# Side chains at a minibinder's interface with an ArsR-type protein

The binder covers a surface made of helices, an exposed strand edge and nearby loops, where nonpolar side chains are bordered by charged ones. This surface belongs to an HTH arsR-type domain-containing protein from Jeotgalicoccus, and the sequence shown may be one domain of it.

Target sequence: MKKLLIIKDLEQLKSISDPFRMKLLGMLAKEAKTGQMLADELDIPRAKVHYHINQLVKNNIITVSHTLEKKSILQKFYQPVAEFIVPDLSILNYRNEEDDFAPHVFKIKTSPYQINALLKDIETLSAEKPLVSNDEHSEFLINVIELNNKMNEEGD

Starting minibinder, 91 residues: EKEISIEEVDKQFEKILLEIVKTKKPVTVKIEDGLMEISRAYIVRVKKKKGKKILLVNFTLKYYKIVNGKKKYLLTIINALLIEVEEEELQ

Modelled complex:
Amino acid sequence: MKKLLIIKDLEQLKSISDPFRMKLLGMLAKEAKTGQMLADELDIPRAKVHYHINQLVKNNIITVSHTLEKKSILQKFYQPVAEFIVPDLSILNYRNEEDDFAPHVFKIKTSPYQINALLKDIETLSAEKPLVSNDEHSEFLINVIELNNKMNEEGD
Amino acid sequence: EKEISIEEVDKQFEKILLEIVKTKKPVTVKIEDGLMEISRAYIVRVKKKKGKKILLVNFTLKYYKIVNGKKKYLLTIINALLIEVEEEELQ
Repeated sequence: MKKLLIIKDLEQLKSISDPFRMKLLGMLAKEAKTGQMLADELDIPRAKVHYHINQLVKNNIITVSHTLEKKSILQKFYQPVAEFIVPDLSILNYRNEEDDFAPHVFKIKTSPYQINALLKDIETLSAEKPLVSNDEHSEFLINVIELNNKMNEEGD
Repeated sequence: EKEISIEEVDKQFEKILLEIVKTKKPVTVKIEDGLMEISRAYIVRVKKKKGKKILLVNFTLKYYKIVNGKKKYLLTIINALLIEVEEEELQ
């Protein structure tokens, strides 16, 4: 399982915006499962599960973890591709001629020590009391994601 | 802290997200084999269209299993949804 999947297109984002698929992802995150196991646990038709599994596989949200042969039938066990699934900021733009969403985005190379110091400062700031003068406060969402450019999974 | 079902999410997901935007309080969803927490719902863009507003709402899904009464982290998904509202509904 990778650390991070960056979703790069709207079809991928739509594939995980369905509440039933959100449920399947939670079950698969707990334990790799076959489509039949999911159907049995949910007490629903196998065909319904297969449809959603195929959509998640097609969009690279889940992958085959391993296979087992049972009664001469190859069974595929699925799992999420990554521990963190995050959209590329470019796909968060609402498509319109005048509509260009451009949040502040920074890509940096830094040491683990420097980034941990930054995260601690952010944590301290978020834990402190709000400033007394609230008239011009803005809310900010800060996401820090370690990109896996050359630090691949173990086992190679 | 209220737990709701995944079926309630299916019926009213947009309303749940907008309520989190207002209250800043996460919503816990009971799922098979664990919990899904919906949190950090923010309106990151507003666009006006013919007496309506189109909201781009960012949000976070965190998945857990329960082991000995403790939550064990499994998966995080950061996501976004376009929500159309009447201009008066944000009053």

All structures and binding effects described here are inferred by computation, not observed in experiments. Each round mutates the parent sequence, meaning the best design so far, and its mutations are carried forward only if the variant ranks higher.

## The paired strand and its surroundings

Round 1. Binder I77, in strand 5, rests against target I85. What does I77L do?

Result: The variant ranks higher and becomes the parent sequence. Leucine keeps the I85 contact while the binder shifts, bringing its L75 against target P80. Moving the side chain's branch away from the backbone may let the strand settle more comfortably.

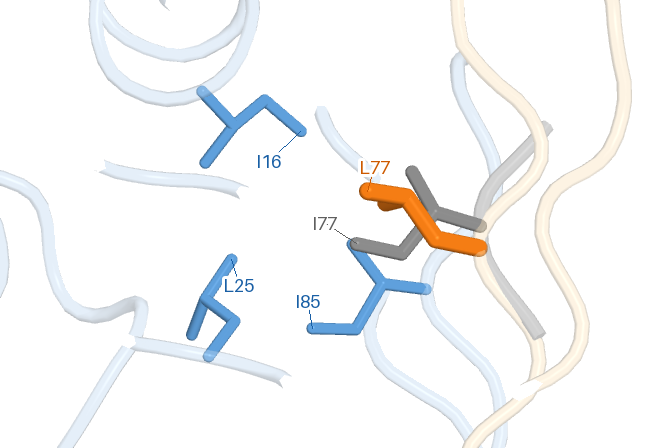
I77L near target I16, L25 and I85, with the old side chain gray, the new one orange and target residues blue. Here and below, any dashes link polar atoms that lie close in one sampled model; some don't hold up in repeat predictions, and the text doesn't count them.

Round 2. Binder D10 grazes target P19, F20 and K23, while binder L56 lies against target L92. How do D10M and L56R fare together?

Result: The calculation strongly disfavors the pair, and no reliable bound arrangement emerges. Placing a charge against nonpolar L92 is a plausible cause, though this round cannot separate the mutations.

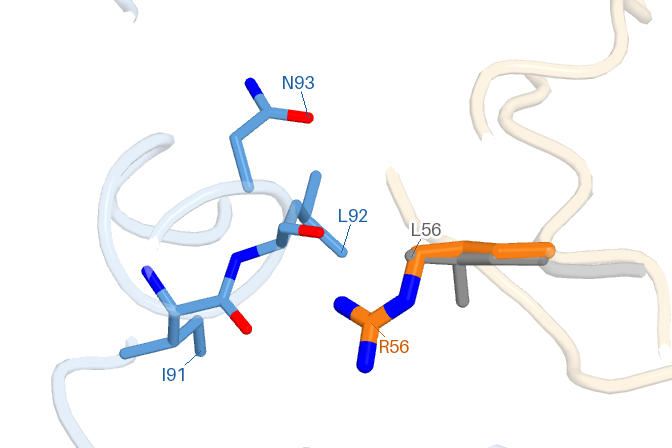
L56R, overlaid on the parent's pose, near target I91, L92 and N93.

Round 3. Binder G34 has no consistent partner, and binder L75 sits among target L25, A29, P80, E83 and I85. What follows from G34N and L75M?

Result: Together they are expected to enhance affinity, and both are kept. N34 hydrogen-bonds to the backbone of target G26 and leans on K30, while M75 retains leucine's neighbors. The added polar contact, methionine's flexible fit or both could be responsible.

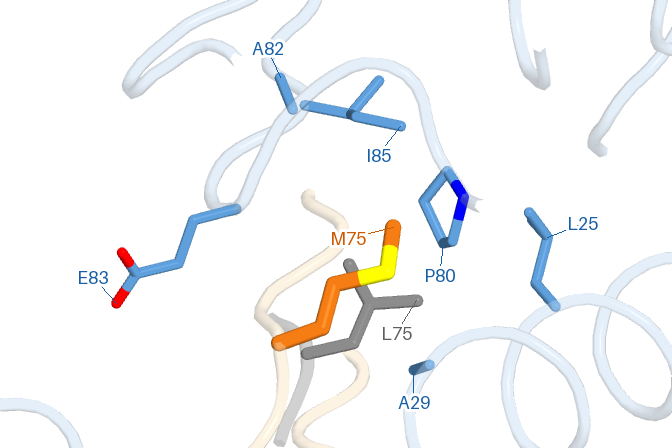
L75M among target L25, A29, P80, E83 and I85.

Round 4. What happens with L81D, where the binder's leucine only brushes target S17?

Result: It scores far below the parent sequence. Aspartate also only brushes S17, so the direct contacts do not explain the drop. Its charge or its poor suitability for strands may matter.

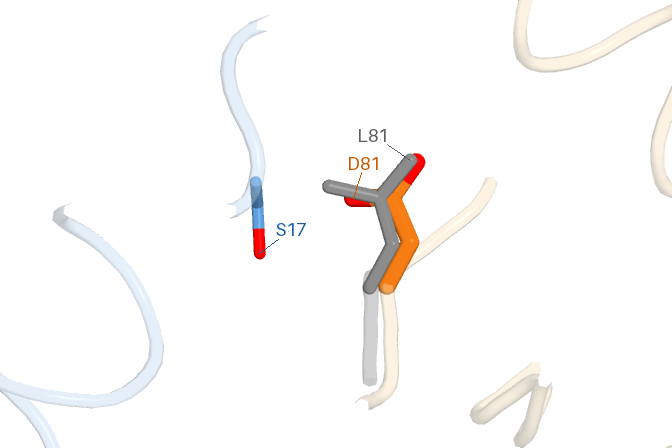
L81D beside target S17.

Round 5. Binder F13, in helix 2, presses on target P19 and M22. What is the effect of F13L?

Result: The ranking is essentially unchanged, and F13 stays. The smaller leucine hardly reaches either residue, which suggests that close aromatic packing here is dispensable.

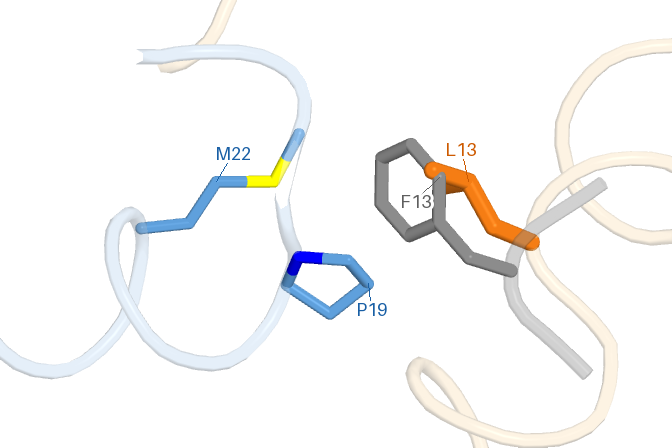
F13L facing target P19 and M22.

Round 6. Binder M75 nestles among target L25, A29, P80, E83 and I85. How does M75D compare?

Result: This is a much poorer predicted binder, with no dependable placement on the target. Aspartate would probably bury a negative charge in a mostly nonpolar pocket that accommodates both leucine and methionine.

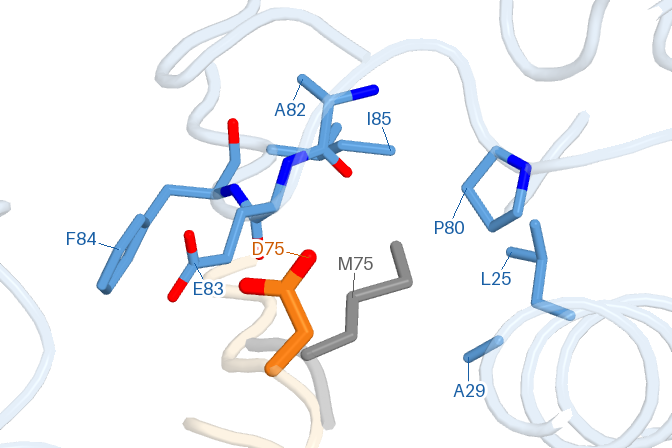
M75D, overlaid on the parent's pose, among target L25, A29, P80, E83 and I85.

Round 7. Binder I78 pairs its backbone with target I85 and touches V86, P87 and I145. What comes of I78V?

Result: It scores level with the parent sequence and is not adopted. Valine loses I145 but preserves the backbone pairing and the other contacts, which appear to be enough.

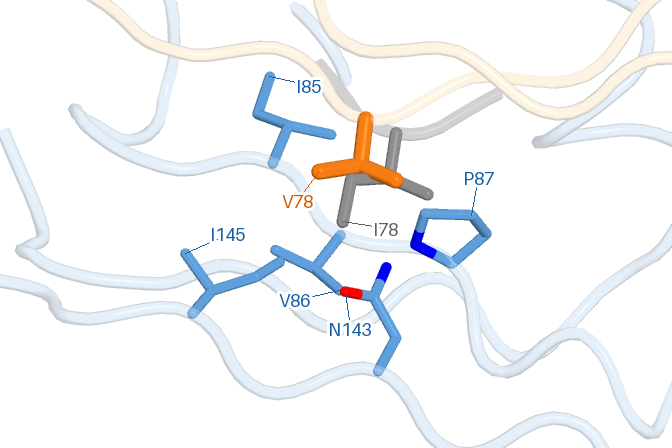
I78V near target I85, V86, P87 and I145.

## The helical face and the flanking contacts

Round 8. Binder I6, in helix 1, lies along target K23. What does I6F change?

Result: The calculation favors it, and F6 joins the parent sequence. The ring reaches target P19 as well as K23, and binder E32 gains a salt bridge to K23. Broader coverage of this target helix is the likely benefit.

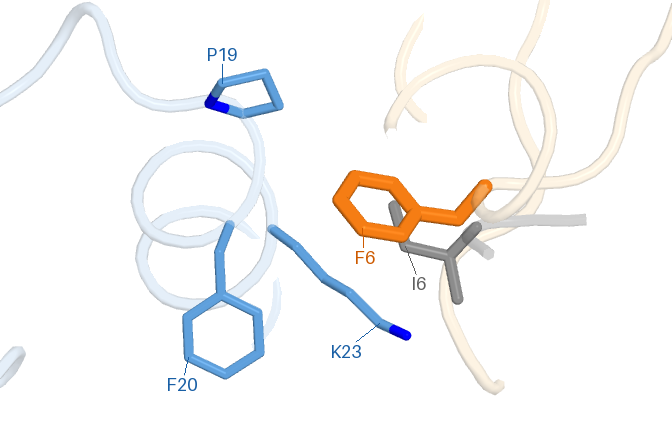
I6F beside target P19, F20 and K23.

Round 9. Binder E32 forms a salt bridge with target K23 and touches M27 and L42, while binder R45 forms another with target D99. What about E32K with R45Y?

Result: Predicted affinity stays about the same, so neither is kept. K32 hydrogen-bonds to the backbone of target E41, and Y45 finds no lasting partner. Both salt bridges vanish, suggesting that they contribute little on balance.

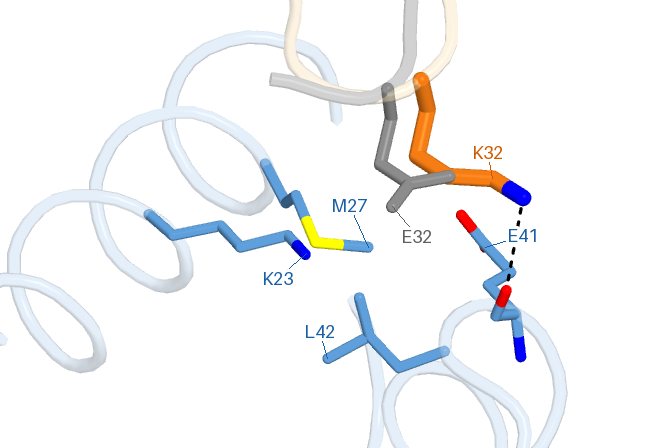
E32K near target K23, M27, E41 and L42.

Round 10. Binder A80 skims target L13, S17, L89 and L92, and binder L81 skims S17. Where do A80F and L81V leave the design?

Result: It ranks alongside the parent sequence, which stands. F80 meets target P87, L89 and L92, its backbone hydrogen-bonds to S17, and V81 rests on S17. Contacts lost elsewhere, including binder Y63 against target M22, may offset these additions.

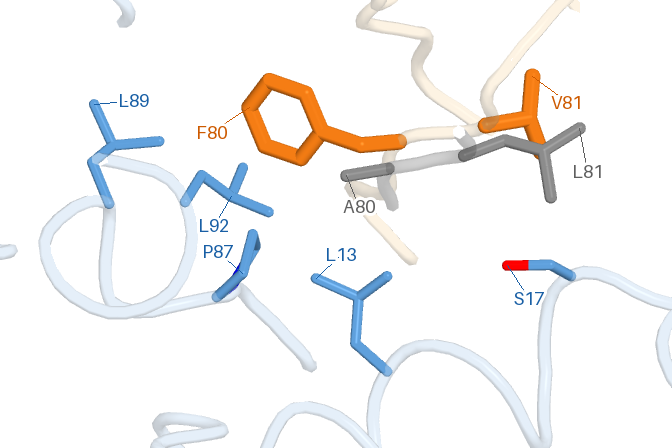
A80F and L81V with target L13, S17, P87, L89 and L92.

Round 11. With binder E32 and R45 bridging to target K23 and D99 respectively, what do E32S and R45K do?

Result: The calculation shows no real preference, and the parent sequence remains. S32 touches target M27 and hydrogen-bonds to E41, while K45 hydrogen-bonds to target N93 and lies against Y94. These positions seem able to trade one polar partner for another.

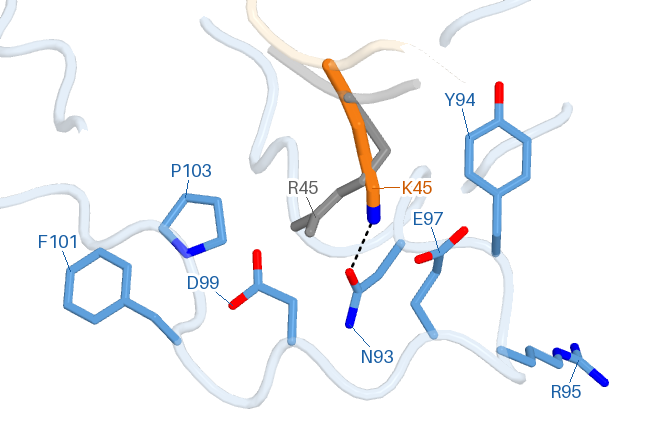
R45K near target N93, Y94, R95 and D99.

Round 12. Binder L61 contacts target M22, while binder A80 just reaches target L13, S17, L89 and L92. How do L61I and A80S perform?

Result: The pair is expected to reduce affinity. I61 still touches M22 and the S80 backbone hydrogen-bonds to S17, but binder F6 loses target P19. Altered branching at 61 or a hydroxyl near the target's leucines could disturb the fit.

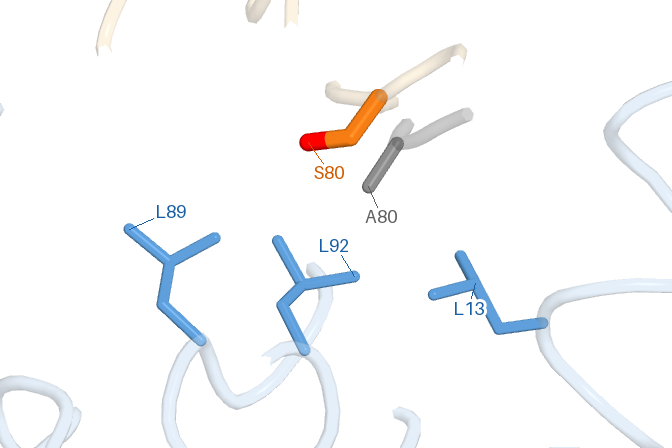
A80S near target L13, L89 and L92.

Round 13. Binder N79 touches target I16 and hydrogen-bonds to its backbone. What is the outcome of N79G?

Result: The variant ranks about equally, and N79 is retained. Glycine gives up the hydrogen bond and only grazes target L13 and I16. Neighboring binder A80 now settles against L13, perhaps compensating.

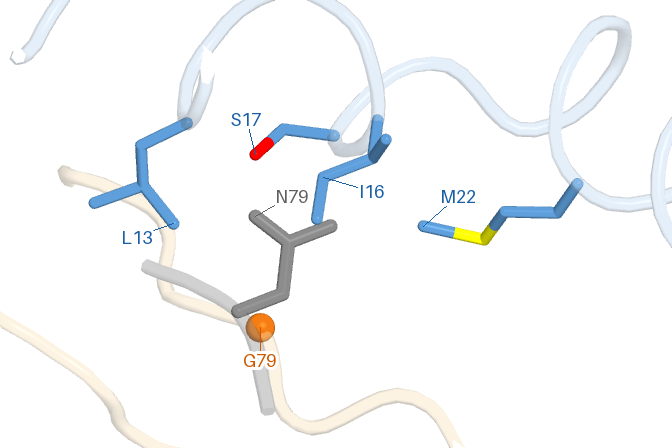
N79G with target L13, I16, S17 and M22.

Round 14. Binder M36 rests on target M22, and binder Y42 on target L141. What do M36N and Y42S bring?

Result: The design ranks lower. Neither new residue holds a consistent target contact. Short polar side chains probably cannot replace the lost nonpolar packing, although each mutation's share is unknown.

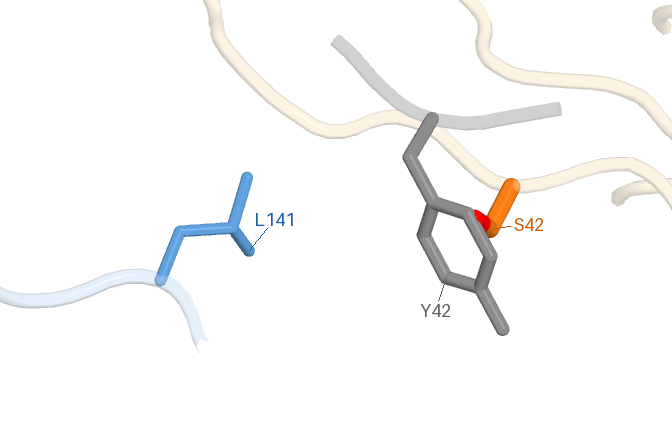
Y42S near target L141.

## Around target K30 and P19

Round 15. Binder K65 lies against target K30. How does K65W fare?

Result: Little change in affinity is predicted, and K65 stays. Tryptophan contacts the same lysine, so the larger ring seems to add nothing useful.

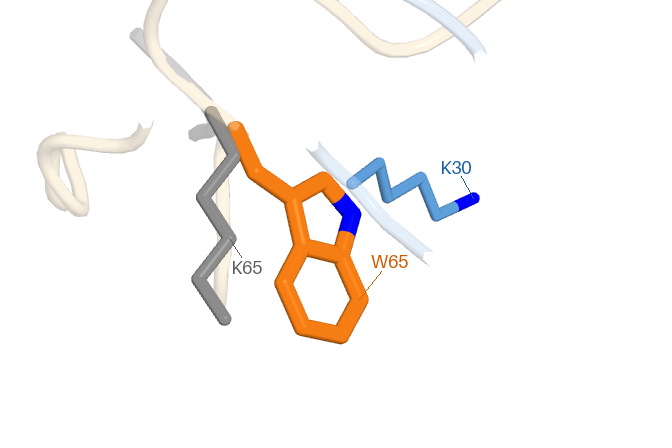
K65W beside target K30.

Round 16. Binder D33 makes a salt bridge with target K30. What happens with D33R?

Result: The variant roughly ties with the parent sequence and is set aside. Arginine loses the bridge and scarcely meets K30. From its loop, it may be free to turn toward water and escape repulsion.

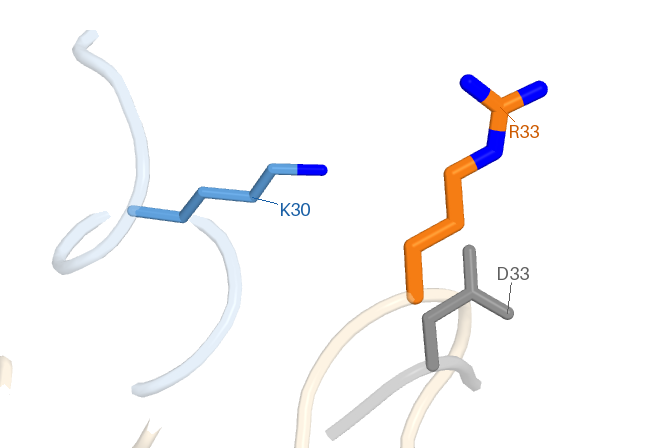
D33R beside target K30.

Round 17. Binder D10 lightly touches target P19, and binder K48 has no regular target contact. What results from D10M with K48F?

Result: The calculation is indifferent, and neither is carried forward. M10 lies against target P19 and F20, while F48 remains unengaged. Tolerance of D10M here points to L56R as the likelier problem in round 2, though the parent sequences differ.

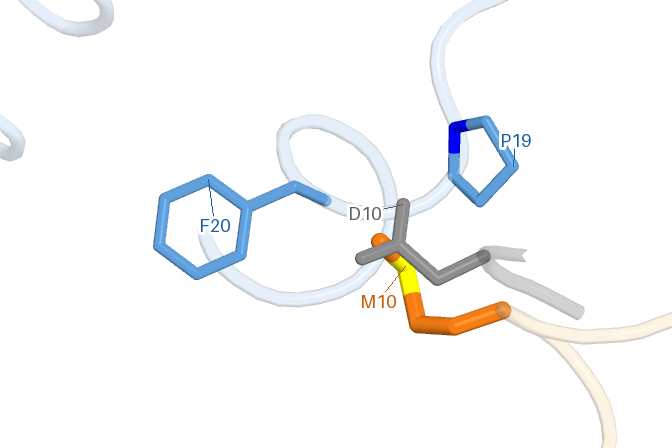
D10M near target P19 and F20.

Round 18. Binder F6 covers target P19 and K23, and binder L77 touches target I16 and I85. What do F6I and L77I do together?

Result: They give a poorer predicted binder. I6 keeps only K23 and I77 only I85. In agreement with rounds 1 and 8, isoleucine appears to span less of the target at both positions.

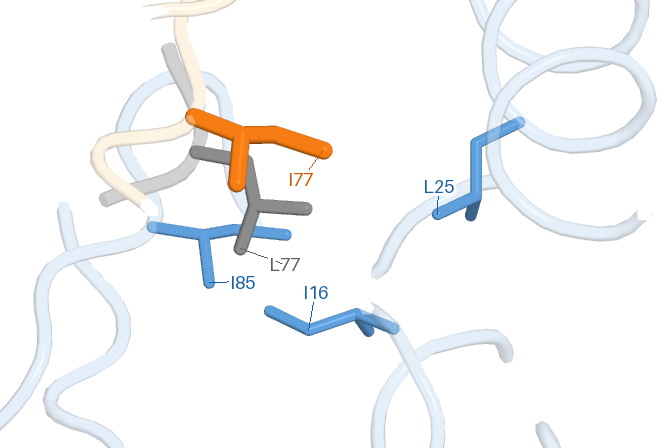
L77I near target I16, L25 and I85.

## The whole interface

The best design is the one from round 8, carrying I6F, G34N, L75M and I77L. It ranks far higher than the start, and its interface is predicted with confidence.

Final sequence: EKEISFEEVDKQFEKILLEIVKTKKPVTVKIEDNLMEISRAYIVRVKKKKGKKILLVNFTLKYYKIVNGKKKYLMTLINALLIEVEEEELQ

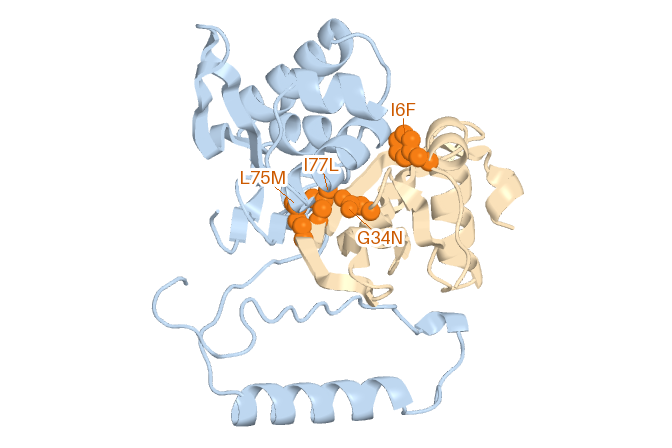
The final complex, with the target pale blue, the binder pale orange and side chains that differ from the start as orange spheres.

The predictions favor a binder strand that pairs through the backbones of T76 and I78 with target E83 and I85, supported by nonpolar side chains. Leucine is preferred over isoleucine at binder position 77, while 78 accepts isoleucine or valine. Methionine at 75, in the pocket around target L25 and A29, is favored jointly with asparagine at 34.

On the target's helical face, the predictions favor phenylalanine at binder position 6, spanning target P19 and K23. They also support keeping binder M36 and L61 against target M22, binder Y42 against target L141 and binder L56 against target L92, though that evidence comes only from paired mutations.

The salt bridges from binder positions 32, 33 and 45 appear replaceable, and extra bulk at 65 or 80 shows no predicted gain in the variants tried. The changes to avoid are aspartate at 75 or 81, probably arginine at 56, and the combinations M36N with Y42S and L61I with A80S.